Researcher: What are we looking at, and how does the starting design sit?

Modeller: The target is a histidine kinase/HSP90-like ATPase domain-containing protein from Bacillota, and the binder is a small helical protein. Structures and binding effects alike are computed by a structure prediction model and its interface scoring; none is measured.

Target sequence: MNREKFNFIVPAKAENLSMVRLTTSAIASKSNFSIEKIEDLKLCISEICNIIIKSESSEVFNIEYFLESEEIEVSIVGLEKPKQELEDIEMSKMILKALIEDVTFSKDHIKIRLIV

Starting binder sequence: NRRIRDIVIRLLRRAIRLLEKSGADEAAKPIIEILKEAEKSDDLSVLLDPLEEFAKEFPNDERIQRYLEAILAMVKRSQ

Computed backbone of the complex, before any changes:
Amino acid sequence: MNREKFNFIVPAKAENLSMVRLTTSAIASKSNFSIEKIEDLKLCISEICNIIIKSESSEVFNIEYFLESEEIEVSIVGLEKPKQELEDIEMSKMILKALIEDVTFSKDHIKIRLIV
Amino acid sequence: NRRIRDIVIRLLRRAIRLLEKSGADEAAKPIIEILKEAEKSDDLSVLLDPLEEFAKEFPNDERIQRYLEAILAMVKRSQ
């Protein structure tokens, strides 16, 4: 089984979004994804990070990447009950569904799967 | 802002590609004009009326409808 796991944790602040996007790009580039799909993944993860910041559901971006030859799975984990409920959260979920079809929203994590 | 505009542009391009793949190139022309306006304007609110007019024409395509709903929500929230 040729599966690689990467863990990435940084403070949940807007100033760290560029680092999250760069890390995501670097990991996804190890497989045969198109530039368009990598950009979709980066945007999707950025919107999840924006949800976390606005809802104050975590002090960190805690991101797990699982990379295979034809698939990447990204889980943003360690989410707690939102401390603030904002209308922008529902817009962000709508954006995620428009960008990547295989997105799962769970109580303590959000999971994205992208296939080549 | 720049992030929202980039997402709007990406979703508009997807809608155009879907229409072209289905052989509905003529129906894609209004979206192409909306894309041009999005690329040159910092005020996304100018897209609201054209987008709502287009939505009347293609209410039953689930993927296009999903894109239009996301775009409209982003444009309204950018105010």
């Amino acid at each position: 089984m040729n599966r690689e796991k990467f863990n990435f944790i940084v403070p949940a602040k807007a100033e760290n979004l560029s680092m999250v996007r760069l890390t995501t790009s670097a990991i996804a580039s190890k497989s045969n994804f198109s530039i368009e799909k990598i950009e979709d993944l980066k945007l999707c993860i950025s919107e999840i990070c924006n949800i976390i910041i606005k809802s104050e559901s975590s002090e960190v971006f805690n991101i797990e990447y699982f990379l295979e030859s034809e698939e990447i799975e990204v889980s943003i984990v360690g989410l707690e009950k939102p401390k603030q409920e904002l209308e922008d959260i529902e817009m962000s979920k709508m954006i995620l569904k428009a960008l990547i079809e295989d997105v799962t929203f769970s109580k303590d994590h959000i999971k994205i799967r992208l296939i080549v | 802002n720049r992030r929202i505009r980039d997402i709007v542009i990406r979703l508009l391009r997807r809608a155009i590609r879907l229409l072209e793949k289905s052989g509905a190139d003529e129906a894609a022309k209004p979206i192409i004009e909306i894309l041009k306006e999005a690329e040159k304007s910092d005020d996304l609110s100018v897209l609201l009326d054209p987008l709502e007019e287009f939505a009347k024409e293609f209410p039953n395509d689930e993927r296009i409808q999903r894109y239009l709903e996301a775009i409209l929500a982003m444009v309204k929230r950018s105010q």

Modeller: Helices 1 and 4 of the binder face the target. On helix 1, R3, R10 and R14 form salt bridges with the target's E47 and D40, while I7 and L11 pack against L43, I95 and A98. On helix 4, A73 and M74 pack on M91 and I95, and R77 pairs with D88. So the target offers a greasy strip flanked by acids.

Researcher: Start on helix 4. A70 only grazes the target's M94 and A98. How does the mutation A70T change affinity?

Modeller: It probably raises it, so A70T joins the running best. T70 now packs on M94, I95 and A98, though I7 loses L43. The likely reason is size: threonine fills a little more space than alanine.

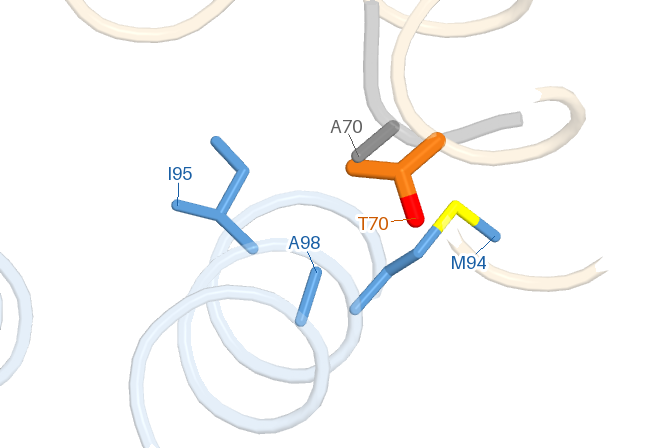
A70T, with the old side chain in gray, the new one in orange and the target's M94, I95 and A98 in blue. Dashes in these pictures mark polar contacts in a single prediction; the description keeps to bonds found in a majority of the models.

Researcher: One turn along, A73 packs on the target's M91. Does A73L favour or disfavour binding?

Modeller: It disfavours binding, by prediction, and the running best stays as it was. L73 reaches both M91 and M94, and R10 gains a salt bridge with E36, but T70 loses its packing on A98. Perhaps the larger leucine crowds its neighbour.

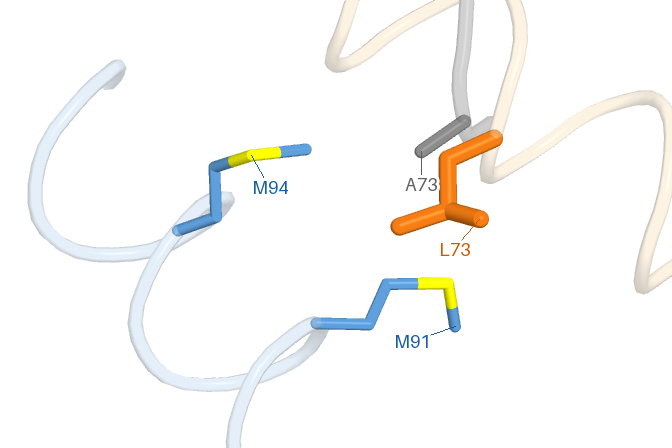
A73L beside the target's M91 and M94.

Researcher: Now helix 1, where I7 packs on the target's I95. True or false: relative to the running best, I7K would favour binding.

Modeller: False; it is predicted to disfavour binding, and by a large margin. The running best is kept. The model gives no trustworthy placement for this mutant, so there are no new contacts to read. A plausible reason is that lysine puts a charge where a nonpolar side chain had met isoleucine.

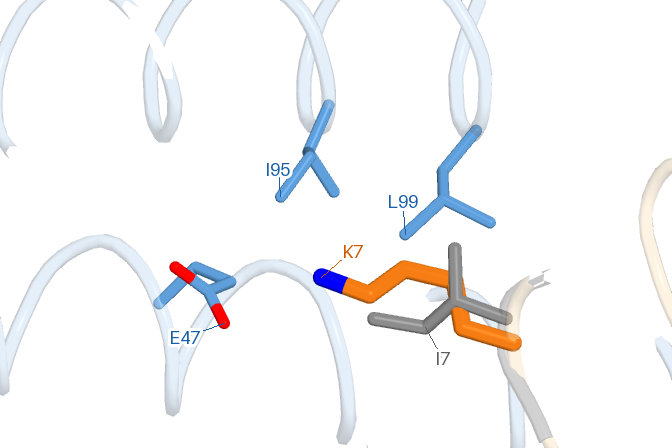
I7K laid onto the earlier design's pose, with the target's E47, I95 and L99.

Researcher: Back on helix 4, Y67 packs on the target's A98. Does Y67V compromise binding relative to the running best?

Modeller: No, it's a predicted improvement, and Y67V is carried forward with A70T. V67 still packs on A98. Elsewhere, I7 regains L43, R10 pairs with E36 and L11 packs on L99, while R14 loses its salt bridge with D40 and R66 loses its own with E101. My inference is that a smaller side chain suits this spot.

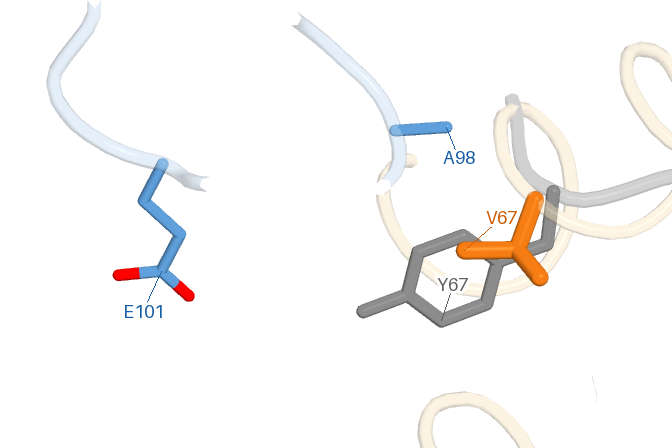
Y67V near the target's A98 and E101.

Researcher: I'm thinking about R3Y. R3 pairs with the target's E47 but sits near K54, a like charge. Worth it?

Modeller: Probably not; binding is predicted to fall, so R3 stays. Y3 packs on L43 and hydrogen-bonds to E47, and R17 gains packing on E36. Against that, R10 loses both E36 and L43, and R66 loses A98. Those losses may outweigh what the tyrosine gains.

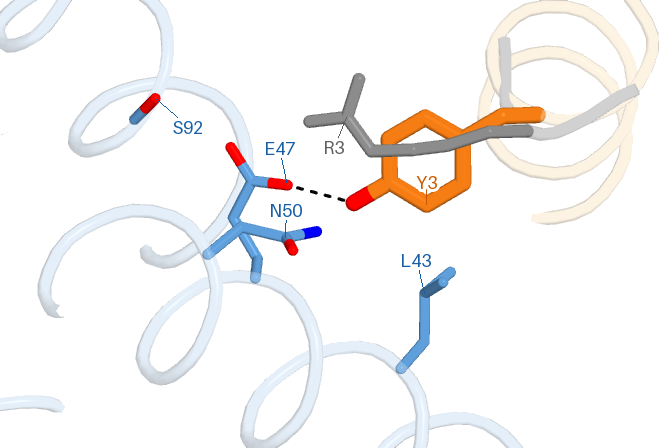
R3Y with the target's L43, E47, N50 and S92.

Researcher: R14 hydrogen-bonds to the backbone of the target's A98, packs on L99 and pairs with E101. How does R14K change affinity?

Modeller: It probably leaves it unchanged, and the running best keeps R14. K14 pairs with D40 instead of E101, packs on A98 and L99, and hydrogen-bonds to the backbone of L99. Keeping the positive charge is the likely reason so little changes, even though R10 loses E36 and I7 loses I95.

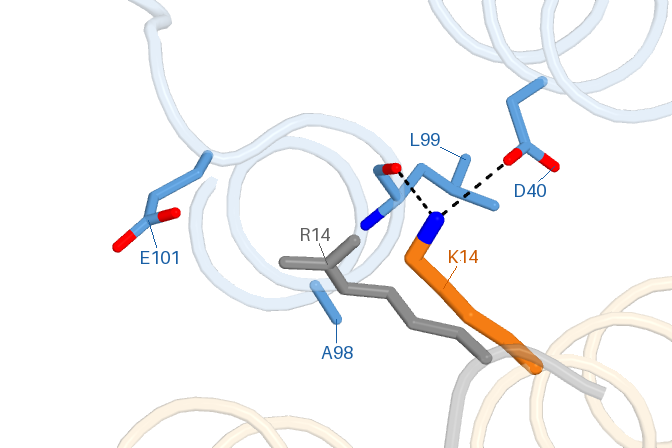
R14K among the target's D40, A98, L99 and E101.

Researcher: Return to position 3, with R3 still paired with E47 and close to K54. Does R3P favour or disfavour binding?

Modeller: It does neither, by prediction, and the running best is unchanged. P3 has no lasting contact with the target, but the neighbouring R2 steps in, with salt bridges to E47 and D88 and a hydrogen bond to S92. That substitute charge may offset the loss of R3.

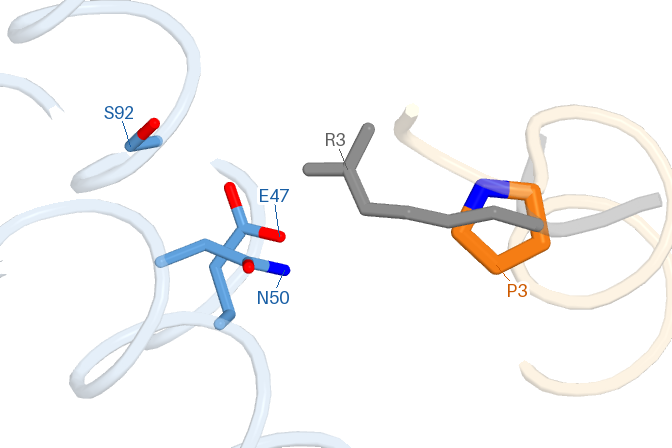
R3P with the target's E47, N50 and S92.

Researcher: At the far end of helix 4, R77 forms salt bridges with the target's E87 and D88 and hydrogen-bonds to the backbone of E87. True or false: relative to the running best, R77N would favour binding.

Modeller: False; binding is predicted to be unaffected, and R77 is retained. N77 does little more than brush M91. Since all those polar contacts go at no predicted cost, they probably contribute little here.

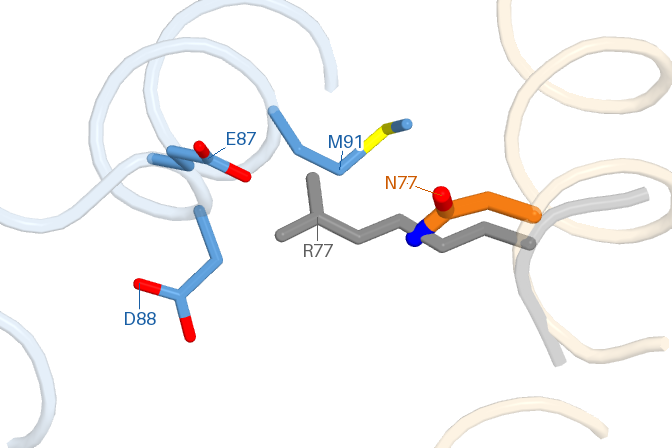
R77N near the target's E87, D88 and M91.

Researcher: Then take R77A, which gives up the same contacts with E87 and D88. Does it compromise binding relative to the running best?

Modeller: No, it is predicted to match it, and R77 again stays. A77 also makes only slight contact with M91. Asparagine is polar and alanine is not, yet neither shifts the prediction, so this position looks tolerant.

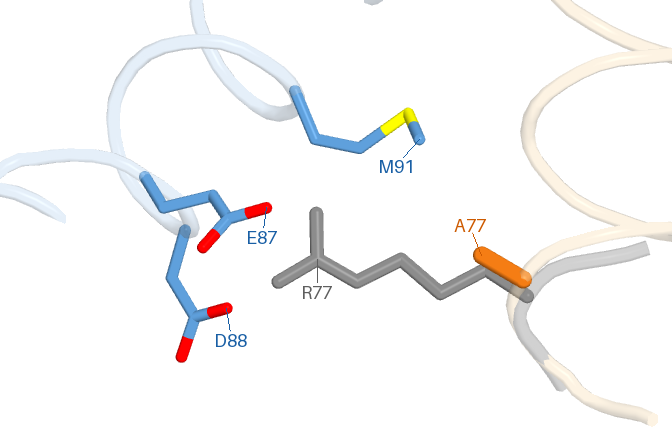
R77A near the target's E87, D88 and M91.

Researcher: Thinking about R14Y next. It would replace the arginine that pairs with the target's E101, packs on L99 and bonds to the backbone of A98. Worth it?

Modeller: Probably not; a large fall in binding is predicted, and the running best stands. The mutant has no reliable predicted placement, so its contacts can't be described. Lysine was tolerated here and tyrosine is not, which suggests that the positive charge matters.

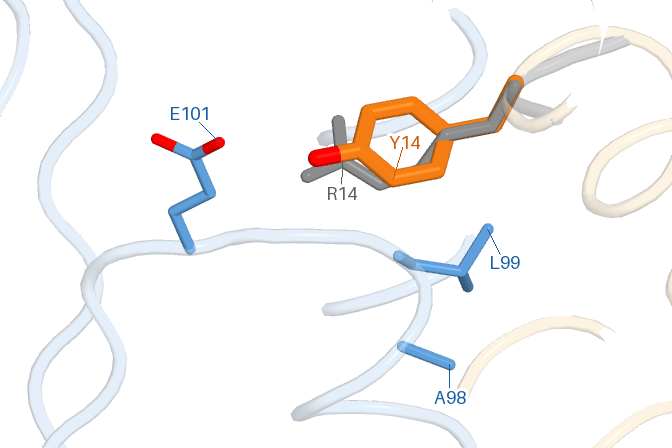
R14Y laid onto the earlier design's pose, with the target's A98, L99 and E101.

Researcher: T70 packs on the target's M94, I95 and A98. How does T70I change affinity?

Modeller: It probably lowers it, and by a lot, so T70 stays. I70 keeps M94 and I95 but loses A98. I7 also loses I95, R63 its salt bridge with E101, and R66 its packing on K97. Isoleucine is bulkier and less polar than threonine; the extra bulk may be what disturbs the surroundings.

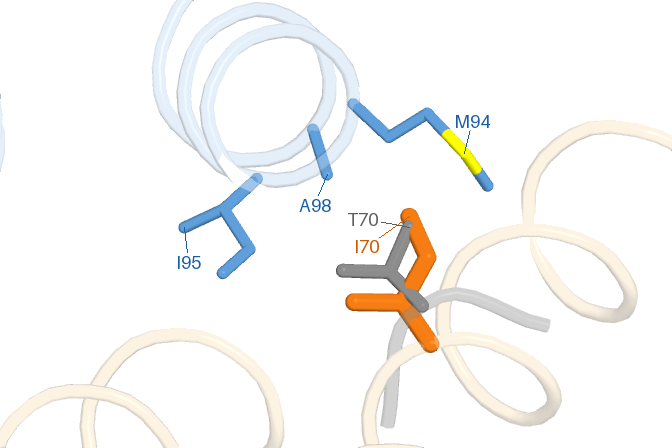
T70I with the target's M94, I95 and A98.

Researcher: R10 pairs with the target's E36 and D40, hydrogen-bonds to the backbone of E36 and packs on L43. Does R10F favour or disfavour binding?

Modeller: It strongly disfavours binding, by prediction, and R10 is kept. F10 packs on E39, D40, L43 and L99, so it has contacts in plenty. But I7 loses L43, and R14 trades E101 for D40. A bulky, uncharged ring among acidic residues is a likely mismatch.

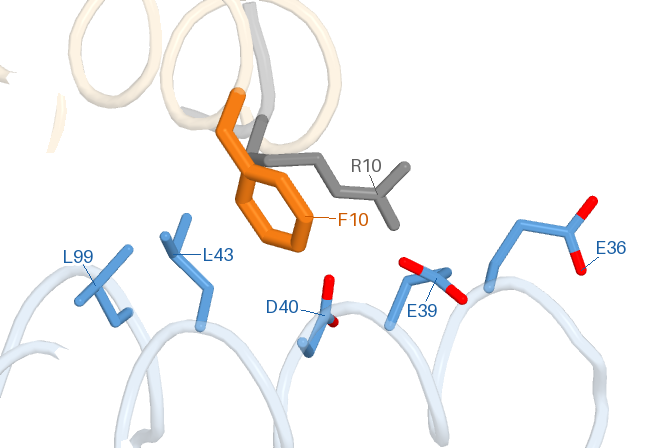
R10F among the target's E36, E39, D40, L43 and L99.

Researcher: And a small residue there? True or false: relative to the running best, R10A, which also gives up E36 and D40, would favour binding.

Modeller: False; binding is predicted to be unaffected, and the running best doesn't change. A10 makes only light contact with D40, L43 and L99. Alanine loses the charge just as phenylalanine does, so the missing charge alone can't explain the earlier drop. The bulk of the ring is the likelier culprit.

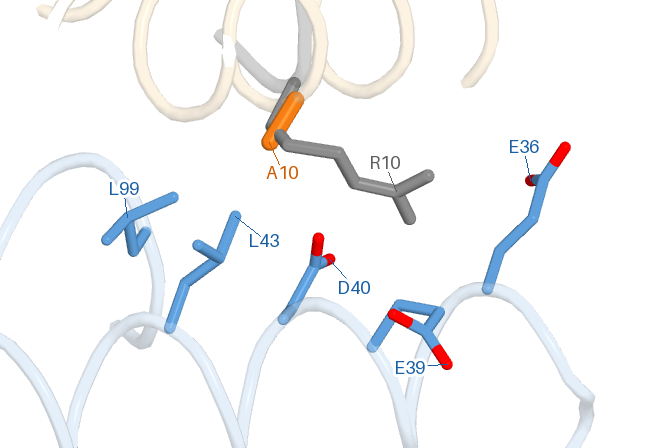
R10A among the target's E36, E39, D40, L43 and L99.

Researcher: V67 packs on the target's A98. Does V67L compromise binding relative to the running best?

Modeller: Yes, it is predicted to compromise it badly, and V67 remains. L67 merely skims A98, while R14 loses E101, R17 loses D40 and R66 loses K97. The larger side chain probably fits less well, in line with valine's gain over tyrosine.

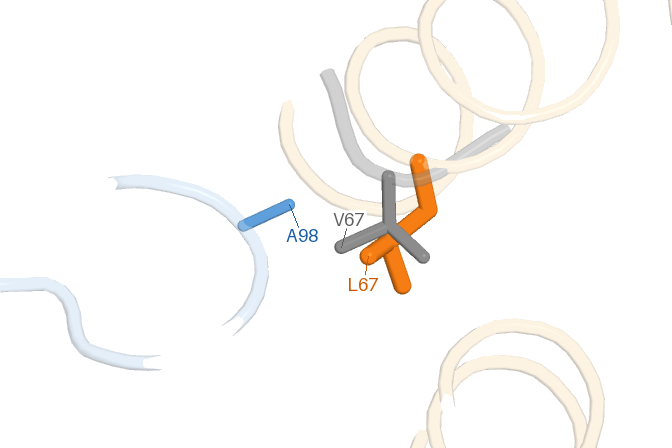
V67L beside the target's A98.

Researcher: D6, on helix 1, has no lasting contact with the target. I'm thinking about D6Y. Worth it?

Modeller: Probably, yes. A gain in binding is predicted, and D6Y joins A70T and Y67V in the running best. Y6 hydrogen-bonds to E39 and packs on L43, and R17 packs on E36. In exchange, I7 loses I95 and V67 loses A98. Removing a negative charge near an acidic helix, and adding an aromatic ring that can also hydrogen-bond, plausibly helps.

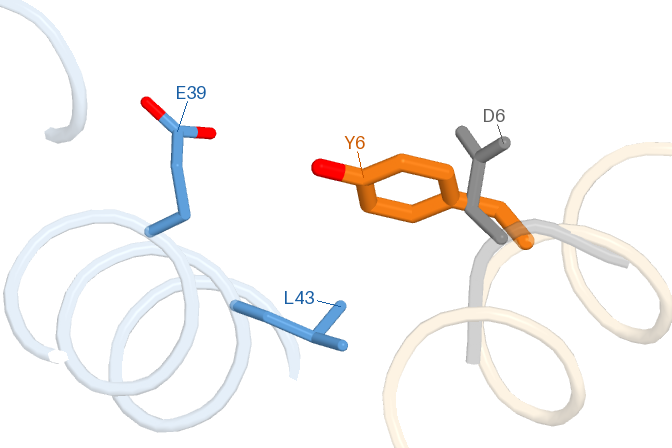
D6Y with the target's E39 and L43.

Researcher: With Y6 in place, try R3Y again, where R3 pairs with E47 near K54. How does it change affinity now?

Modeller: It probably leaves it unchanged, so R3 stays. Y3 packs on L43 and hydrogen-bonds to E47, as before, and V67 regains A98. The same mutation was predicted to hurt before D6Y, so its effect depends on the background; the contacts don't show exactly why.

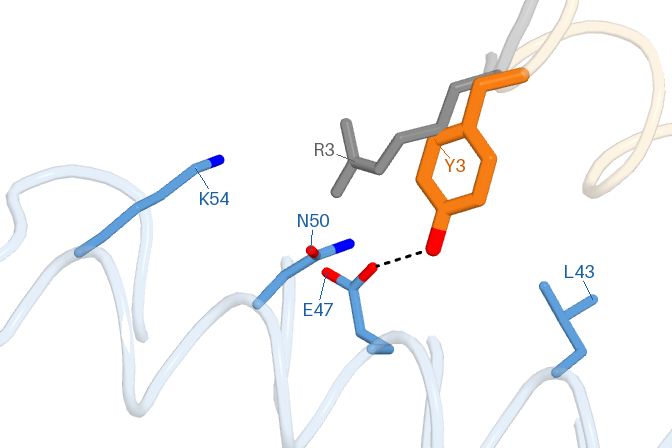
R3Y in the D6Y background, with the target's L43, E47, N50 and K54.

Researcher: Which design is best overall?

Modeller: The one carrying A70T, Y67V and D6Y. It is predicted to bind far better than the start, with a confident modelled interface.

Best binder sequence: NRRIRYIVIRLLRRAIRLLEKSGADEAAKPIIEILKEAEKSDDLSVLLDPLEEFAKEFPNDERIQRVLETILAMVKRSQ

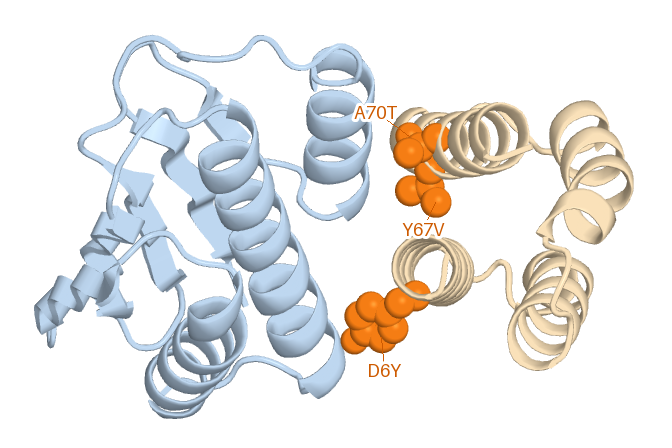
The whole complex, target in pale blue and binder in pale orange, with the side chains that differ from the start as orange spheres.

Researcher: So what does this target want from a binder?

Modeller: The predictions favour a nonpolar core with positive charge around it. Position 7 should stay nonpolar, to meet L43 or I95; lysine there is heavily penalised. L11 and M74 pack on the same strip but went untested.

On helix 4, size matters. Position 70 favours threonine over both alanine and isoleucine, position 67 favours valine over tyrosine and leucine, and position 73 favours alanine over leucine. More contact is not automatically better.

Facing the acids, position 14 wants a positive charge, arginine or lysine, and not tyrosine. Position 10 accepts arginine or alanine but not phenylalanine. Position 6 favours tyrosine over aspartate, though whether the gain comes from the ring or from losing the acid isn't separated. Position 77 is tolerant, and position 3 mostly so, with tyrosine there depending on the background.

What to avoid, then, is a charge in the greasy strip, a bulky ring at 10 or 14, and oversized side chains where helix 4 meets M91 to A98.